Scientist: The target is a lipoyl-binding domain-containing protein from Bacilli.

Target sequence: MSEETLWVKEVSEGKKVGLTSTAQDDLGSITFAMLPKVGKEVIAGEPVVELEAEKAVVEYDSPVSGVVVSINEAAEKNPKLLDEKDAWLYIVK

Starting minibinder: QREREERIAQAVRIIEALARRGDVNIDTYREVLRRLGLLEGLDDDEEQELLRIIFRRIAAARRR

Folding the sequences together gives this model.
């Protein structure tokens, strides 16, 4: 998966994944987000998140493999939060 | 089988109508599907797959 769409940051809980500013610019304002479920195993290179935005509707592949330990639940309820600077999506371990 | 497809089509239409008014999120999808009887008996994986199907149907319609 391209580094241009999702970033990966190592944190104490594992590997945190979020939207890059390039992805935010390409998409425009986010209007819908579907994130993986906590406890689910994700596989690098396979679709993990579904986003609807002003400019596009996309499914992004995970840049990492692991078991989901946390998701940005606030962003699933209020997708506009993914327009902000810290647009994190999920953490895998 | 045909009745299930009709309920899915109805869910798509309802969610699309709600989206035009704003404030649609994942809970909106779940509530519409639940009211149409589409979530009954599904485990978590089956529910996630159905949500993905609905999402893709809406995405395809938007491209028109």
């Amino acid at each position: 998966m391209s580094e241009e769409t999702l970033w990966v940051k190592e944190v104490s809980e594992g590997k945190k994944v979020g939207l890059t500013s390039t992805a935010q610019d390409d998409l425009g304002s986010i209007t819908f987000a579907m994130l993986p479920k906590v406890g689910k195993e994700v596989i690098a290179g396979e679709p993990v998140v579904e986003l609807e935005a002003e400019k596009a509707v996309v499914e992004y592949d995970s840049p990492v493999s692991g078991v989901v330990v946390s998701i940005n639940e606030a962003a699933e309820k209020n997708p506009k939060l993914l327009d902000e600077k810290d647009a994190w999506l999920y953490i895998v371990k | 089988q045909r009745e299930r497809e009709e309920r899915i089509a109805q869910a798509v239409r309802i969610i699309e109508a709600l989206a035009r008014r704003g404030d649609v999120n994942i809970d909106t999808y779940r509530e519409v599907l639940r009211r149409l009887g589409l979530l009954e008996g599904l485990d978590d994986d089956e529910e996630q797959e159905l949500l993905r199907i609905i999402f893709r149907r809406i995405a395809a319609a938007r491209r028109r």

All structures and binding outcomes here are computed predictions, not measurements.

What does binder Ile26 to Lys do? The isoleucine, in helix 2, rests against target Phe32, Met34 and Glu76.

Colleague: It is predicted to diminish binding, and no reliable complex emerges. Lysine probably puts a charge where target Phe32 and Met34 favor a nonpolar partner. The starting design remains the incumbent, the best so far.

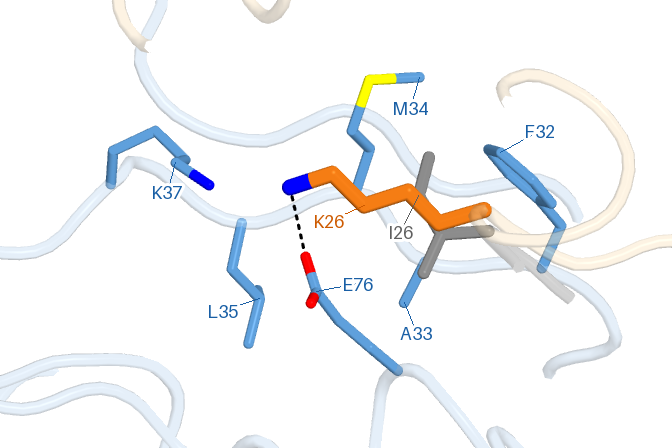
Binder Ile26 to Lys near target Phe32, Met34 and Glu76, with the old side chain gray, the new one orange and target residues blue. Each close-up shows one of several predicted models, with close polar atoms joined by dashes; the description keeps to bonds found in a majority of the models.

Scientist: How about Val24 to Thr, Asn25 to Tyr and Asp27 to Trp? In the binder's loop, Val24 grazes target Thr31 and Phe32, while Asn25 lies against target Lys77 and hydrogen-bonds to its backbone. Asp27, in helix 2, just reaches that lysine.

Colleague: Predicted binding is reduced, and the binder's placement is uncertain. Losing the asparagine's hydrogen bond could contribute, but the substitutions cannot be separated.

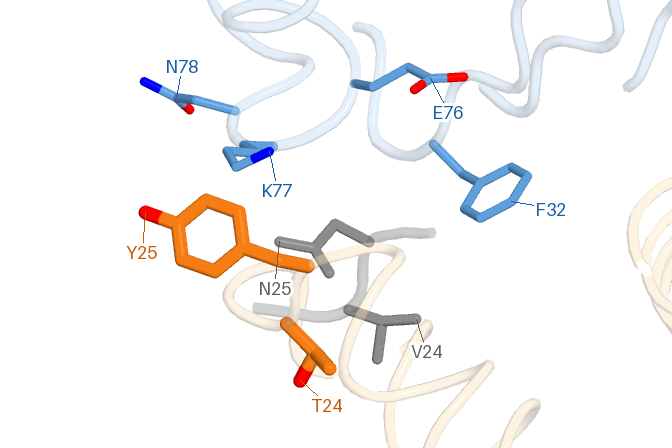
Binder Asn25 to Tyr and Val24 to Thr, overlaid on the incumbent's pose near target Phe32 and Lys77.

Scientist: And Tyr29 to Trp, Arg56 to Tyr and Arg62 to His? Tyr29, in helix 2, touches target Phe32. In helix 3, Arg56 forms a salt bridge with target Glu59. Arg62 pairs with target Glu52, touches Val57 and hydrogen-bonds to the Ala53 and Glu54 backbones.

Colleague: Predicted binding is about unchanged, so the incumbent stays. The binder sits differently, and none of the new residues keeps a steady target contact. The contacts don't explain why it fares as well.

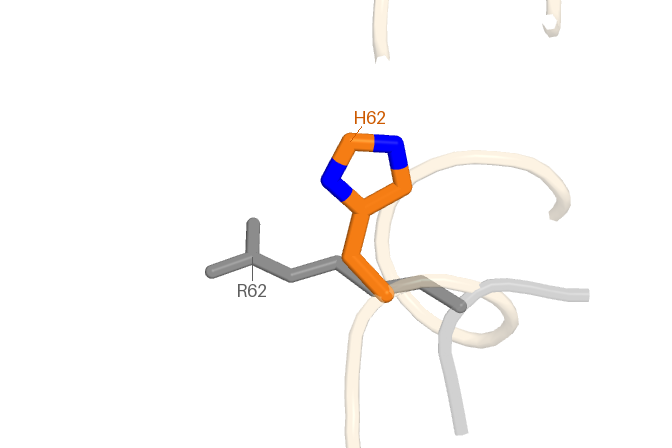
Binder Arg62 to His, with the old binder overlaid on the new pose.

Scientist: What about Asp27 to Tyr alone, where the aspartate brushes target Lys77?

Colleague: There is little change in predicted binding, and it is not kept. The ring lies against target Glu76 and Lys77, and binder Asp23 gains a salt bridge to target Lys80. Binder Arg62, however, loses its hydrogen bond to target Glu54 and its contact with Val57. Gains and losses may cancel.

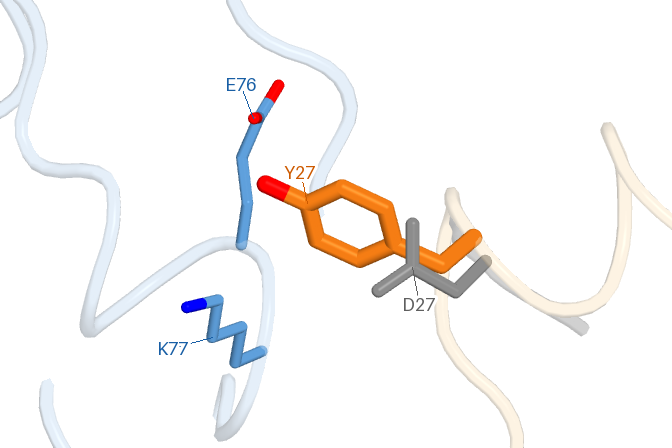
Binder Asp27 to Tyr beside target Glu76 and Lys77.

Scientist: Suppose a design combines Asn25 to Val, Tyr29 to Trp and Arg62 to Trp. The old residues meet target Lys77, Phe32 and the stretch around Glu52, respectively.

Colleague: That is predicted to diminish binding, with no dependable arrangement of the pair. Removing the polar contacts of binder Asn25 and Arg62 together may be too costly.

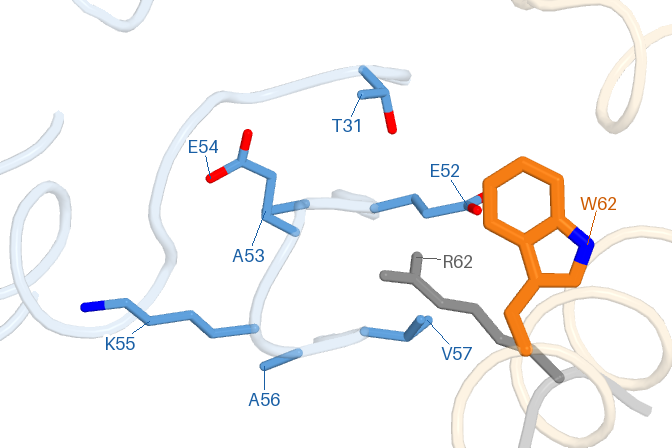
Binder Arg62 to Trp, overlaid on the incumbent's pose near target Glu52, Ala53, Glu54 and Val57.

Scientist: And Asp27 to Leu, at that light contact with target Lys77?

Colleague: Predicted binding is reduced, and the binder has no clear placement. Lost charge alone seems an unlikely cause, since tyrosine is tolerated. Perhaps this charged edge accepts a ring with a polar tip more readily than a purely hydrocarbon side chain.

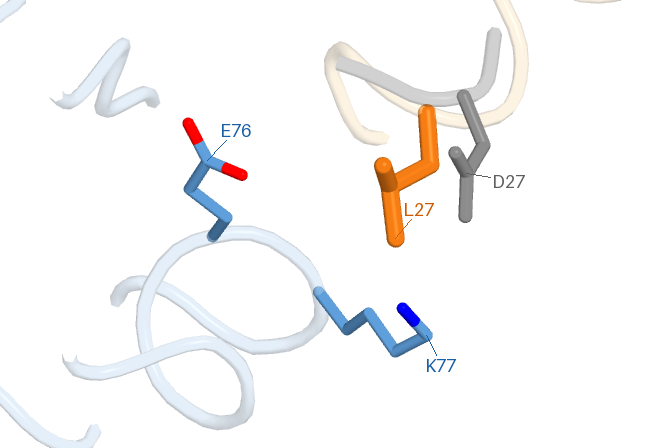
Binder Asp27 to Leu, overlaid on the incumbent's pose beside target Glu76 and Lys77.

Scientist: What happens with Tyr29 to Arg, replacing the ring that leans on target Phe32?

Colleague: Predicted binding is greatly improved, and this design becomes the incumbent. Arg29 keeps the contact with target Phe32 and forms a salt bridge with target Glu52. Binder Arg62 gives up its bridge to that glutamate, while binder Phe55 now rests against it. Arginine likely suits the spot because its long stem covers the aromatic ring while its positive tip reaches the acid.

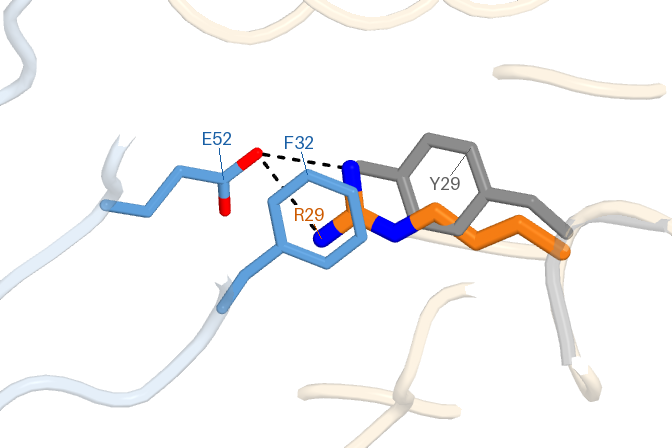
Binder Tyr29 to Arg with target Phe32 and Glu52.

Scientist: With Arg29 in place, what about Asp23 to Pro, Ile26 to Leu and Leu50 to Arg? Loop residue Asp23 skims target Thr31 and Lys80, and Ile26 contacts target Phe32, Met34 and Glu76. Leu50, in helix 3, has no lasting target contact.

Colleague: Together they are predicted to boost binding, and all three carry forward. Pro23 settles against target Thr31, Leu26 keeps the isoleucine's partners, and Arg50 finds no steady partner on the target. Proline may stiffen the loop and improve its fit, though this design doesn't isolate it.

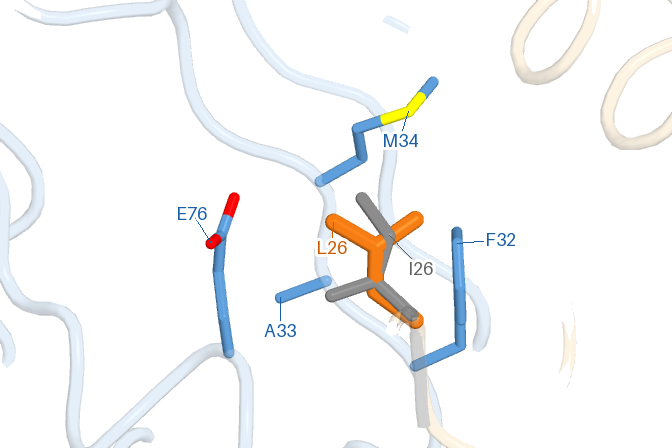
Binder Ile26 to Leu near target Phe32, Met34 and Glu76.

Scientist: Take Val24 to Leu, Arg30 to Lys and Asp43 to Ser. Val24 grazes target Thr31 and Phe32, Arg30 in helix 2 sits near the similarly charged target Lys37, and loop residue Asp43 lacks a steady target contact.

Colleague: Predicted binding is reduced relative to the incumbent. The new residues behave much like the old, with Lys30 still positive, and binder Phe55 adds a contact with target Val58. None of that accounts for the decline.

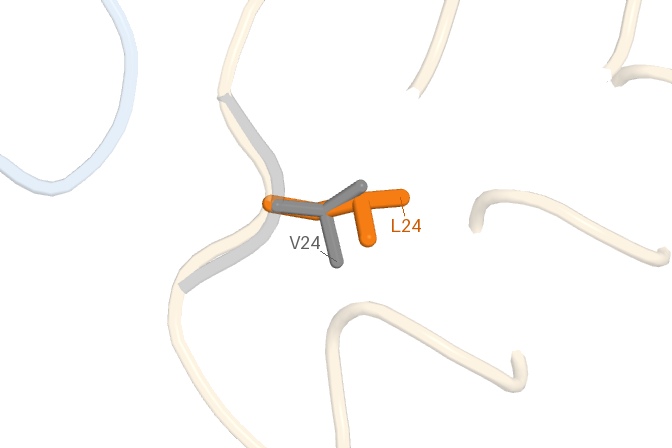
Binder Val24 to Leu in close-up.

Scientist: How do Asn25 to Tyr, Arg30 to Asp and Leu51 to Val fare? Asn25 bonds to the backbone of target Lys77, Arg30 neighbors target Lys37, and binder Leu51, in helix 3, touches target Met34.

Colleague: They are predicted to diminish binding sharply, leaving no trustworthy complex. Aspartate might be expected to suit the nearby lysine, but losing a hydrogen bond and shortening a nonpolar side chain could outweigh any benefit.

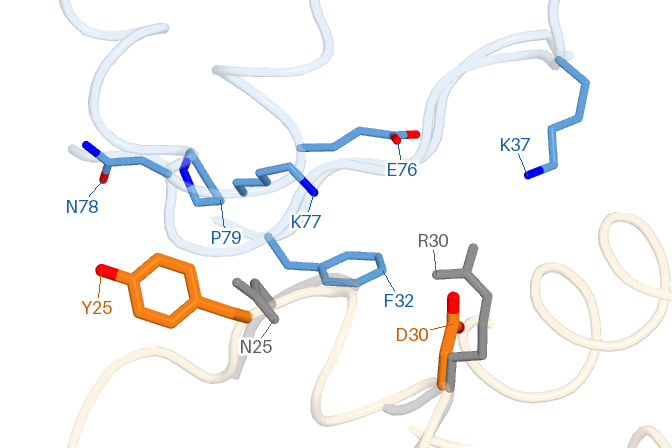
Binder Asn25 to Tyr and Arg30 to Asp, overlaid on the incumbent's pose near target Lys37 and Lys77.

Scientist: What about Asp27 to Gly, Asp45 to Gly and Gln48 to Met? In the incumbent, the aspartates form salt bridges with target Lys77 and Lys40, respectively. Gln48 touches target Met34 and Lys37 and hydrogen-bonds to the Leu35 backbone.

Colleague: Predicted binding is greatly reduced, and the binder's position is unresolved. The new residues cannot supply those polar contacts, and glycines may also loosen helices 2 and 3.

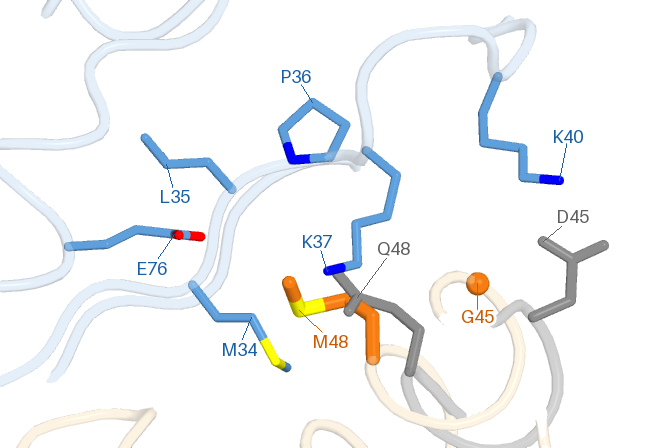
Binder Gln48 to Met and Asp45 to Gly, overlaid on the incumbent's pose near target Met34, Leu35, Lys37 and Lys40.

Scientist: And Glu6 to Arg, Glu31 to Ala and Ile54 to Val? These lie in binder helices 1, 2 and 3, and none consistently touches the target.

Colleague: They leave predicted binding essentially unchanged and are not kept. The replacements don't engage the target either, which probably explains the tolerance.

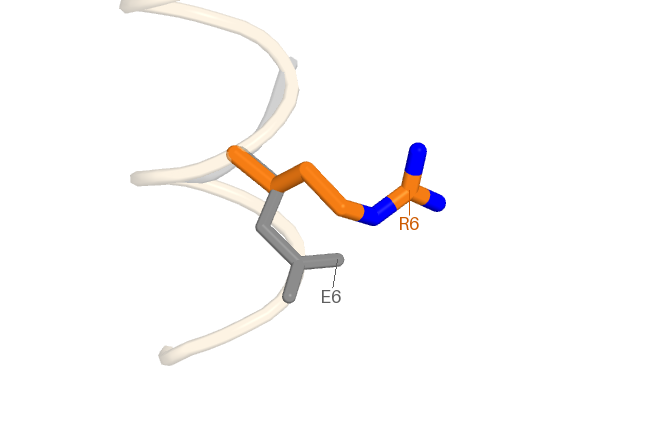
Binder Glu6 to Arg in close-up.

Scientist: What does Val24 to Leu do by itself, at the fringe of target Thr31 and Phe32?

Colleague: It is predicted to diminish binding, so it could account for the earlier decline alongside binder Lys30 and Ser43. Leucine grazes the same residues, leaving the cause unclear. Valine's branching near the backbone may help shape the loop.

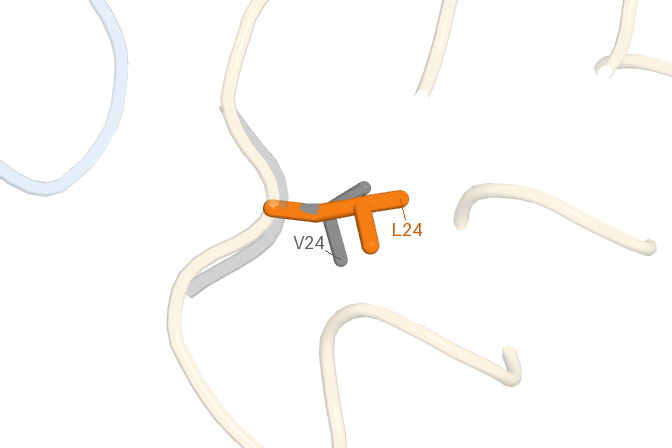
Binder Val24 to Leu as a single substitution.

Scientist: Consider Val24 to Ser, Asp45 to Gln and Arg56 to Lys. Besides that loop valine, this changes the residues paired with target Lys40 and Glu59.

Colleague: Predicted binding is sharply reduced, with no convincing placement. Glutamine lacks the charge for a salt bridge, lysine has less reach than arginine, and serine may unsettle the loop. Any of these could contribute.

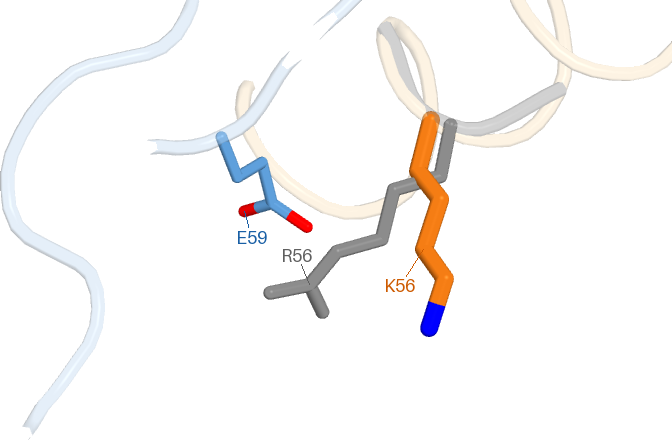
Binder Arg56 to Lys, overlaid on the incumbent's pose beside target Glu59.

Scientist: What about Leu26 to Ile, restoring the original residue where leucine meets target Phe32, Met34 and Glu76?

Colleague: Predicted binding is about the same, and Leu26 stays. Isoleucine touches the same partners, so either shape seems to fit. This suggests the earlier joint gain owes more to binder Pro23, Arg50 or both.

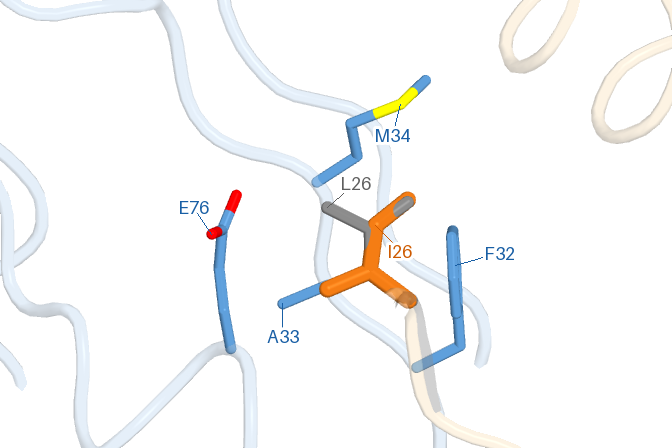
Binder Leu26 to Ile near target Phe32, Met34 and Glu76.

Scientist: And Val24 to Ala, Arg30 to Ala and Asp45 to Ser? The valine skims target Thr31 and Phe32, the arginine lies near target Lys37, and the aspartate pairs with target Lys40.

Colleague: This design is predicted to diminish binding greatly, and its contacts cannot be assigned reliably. Losing the salt bridge or the loop valine may outweigh any relief of charge repulsion.

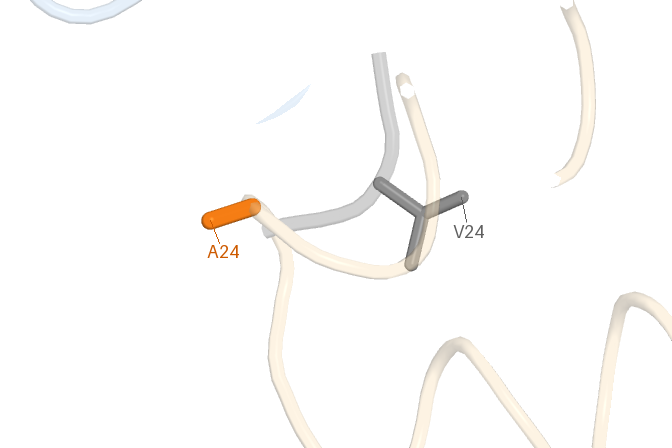
Binder Val24 to Ala, overlaid on the incumbent's pose.

Scientist: Which design is best overall?

Colleague: The incumbent, carrying Asp23 to Pro, Ile26 to Leu, Tyr29 to Arg and Leu50 to Arg. Its predicted binding is greatly improved over the start, and its interface is modeled with confidence.

Final sequence: QREREERIAQAVRIIEALARRGPVNLDTRREVLRRLGLLEGLDDDEEQERLRIIFRRIAAARRR

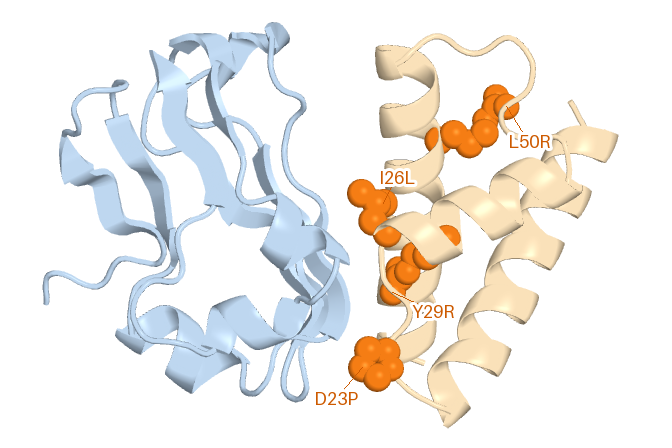
The final complex, with the target pale blue, the binder pale orange and side chains that differ from the start as orange spheres.

Scientist: So what does this target want from a binder?

Colleague: The predictions favor nonpolar cover for target Phe32, Met34 and Val57. The binder supplies it with leucine or isoleucine at 26, along with Leu51, Phe55 and Ala59, while Pro23 meets target Thr31. The clearest gain comes from arginine at binder position 29, which touches target Phe32 and pairs with Glu52.

Around that patch, the favored design matches charges. Binder Asp27 and Asp45 pair with target Lys77 and Lys40, and binder Arg52 and Arg56 with target Glu50 and Glu59. Binder Asn25, Gln48 and Arg62 hydrogen-bond to the target's backbone. The individual worth of these contacts is less certain, since most are never changed alone.

In the binder, the predictions argue against lysine at 26, leucine at 24 or 27, and most combinations that strip away polar contacts. They also favor keeping Val24: it makes only glancing contact, yet every design that replaces it has reduced predicted binding.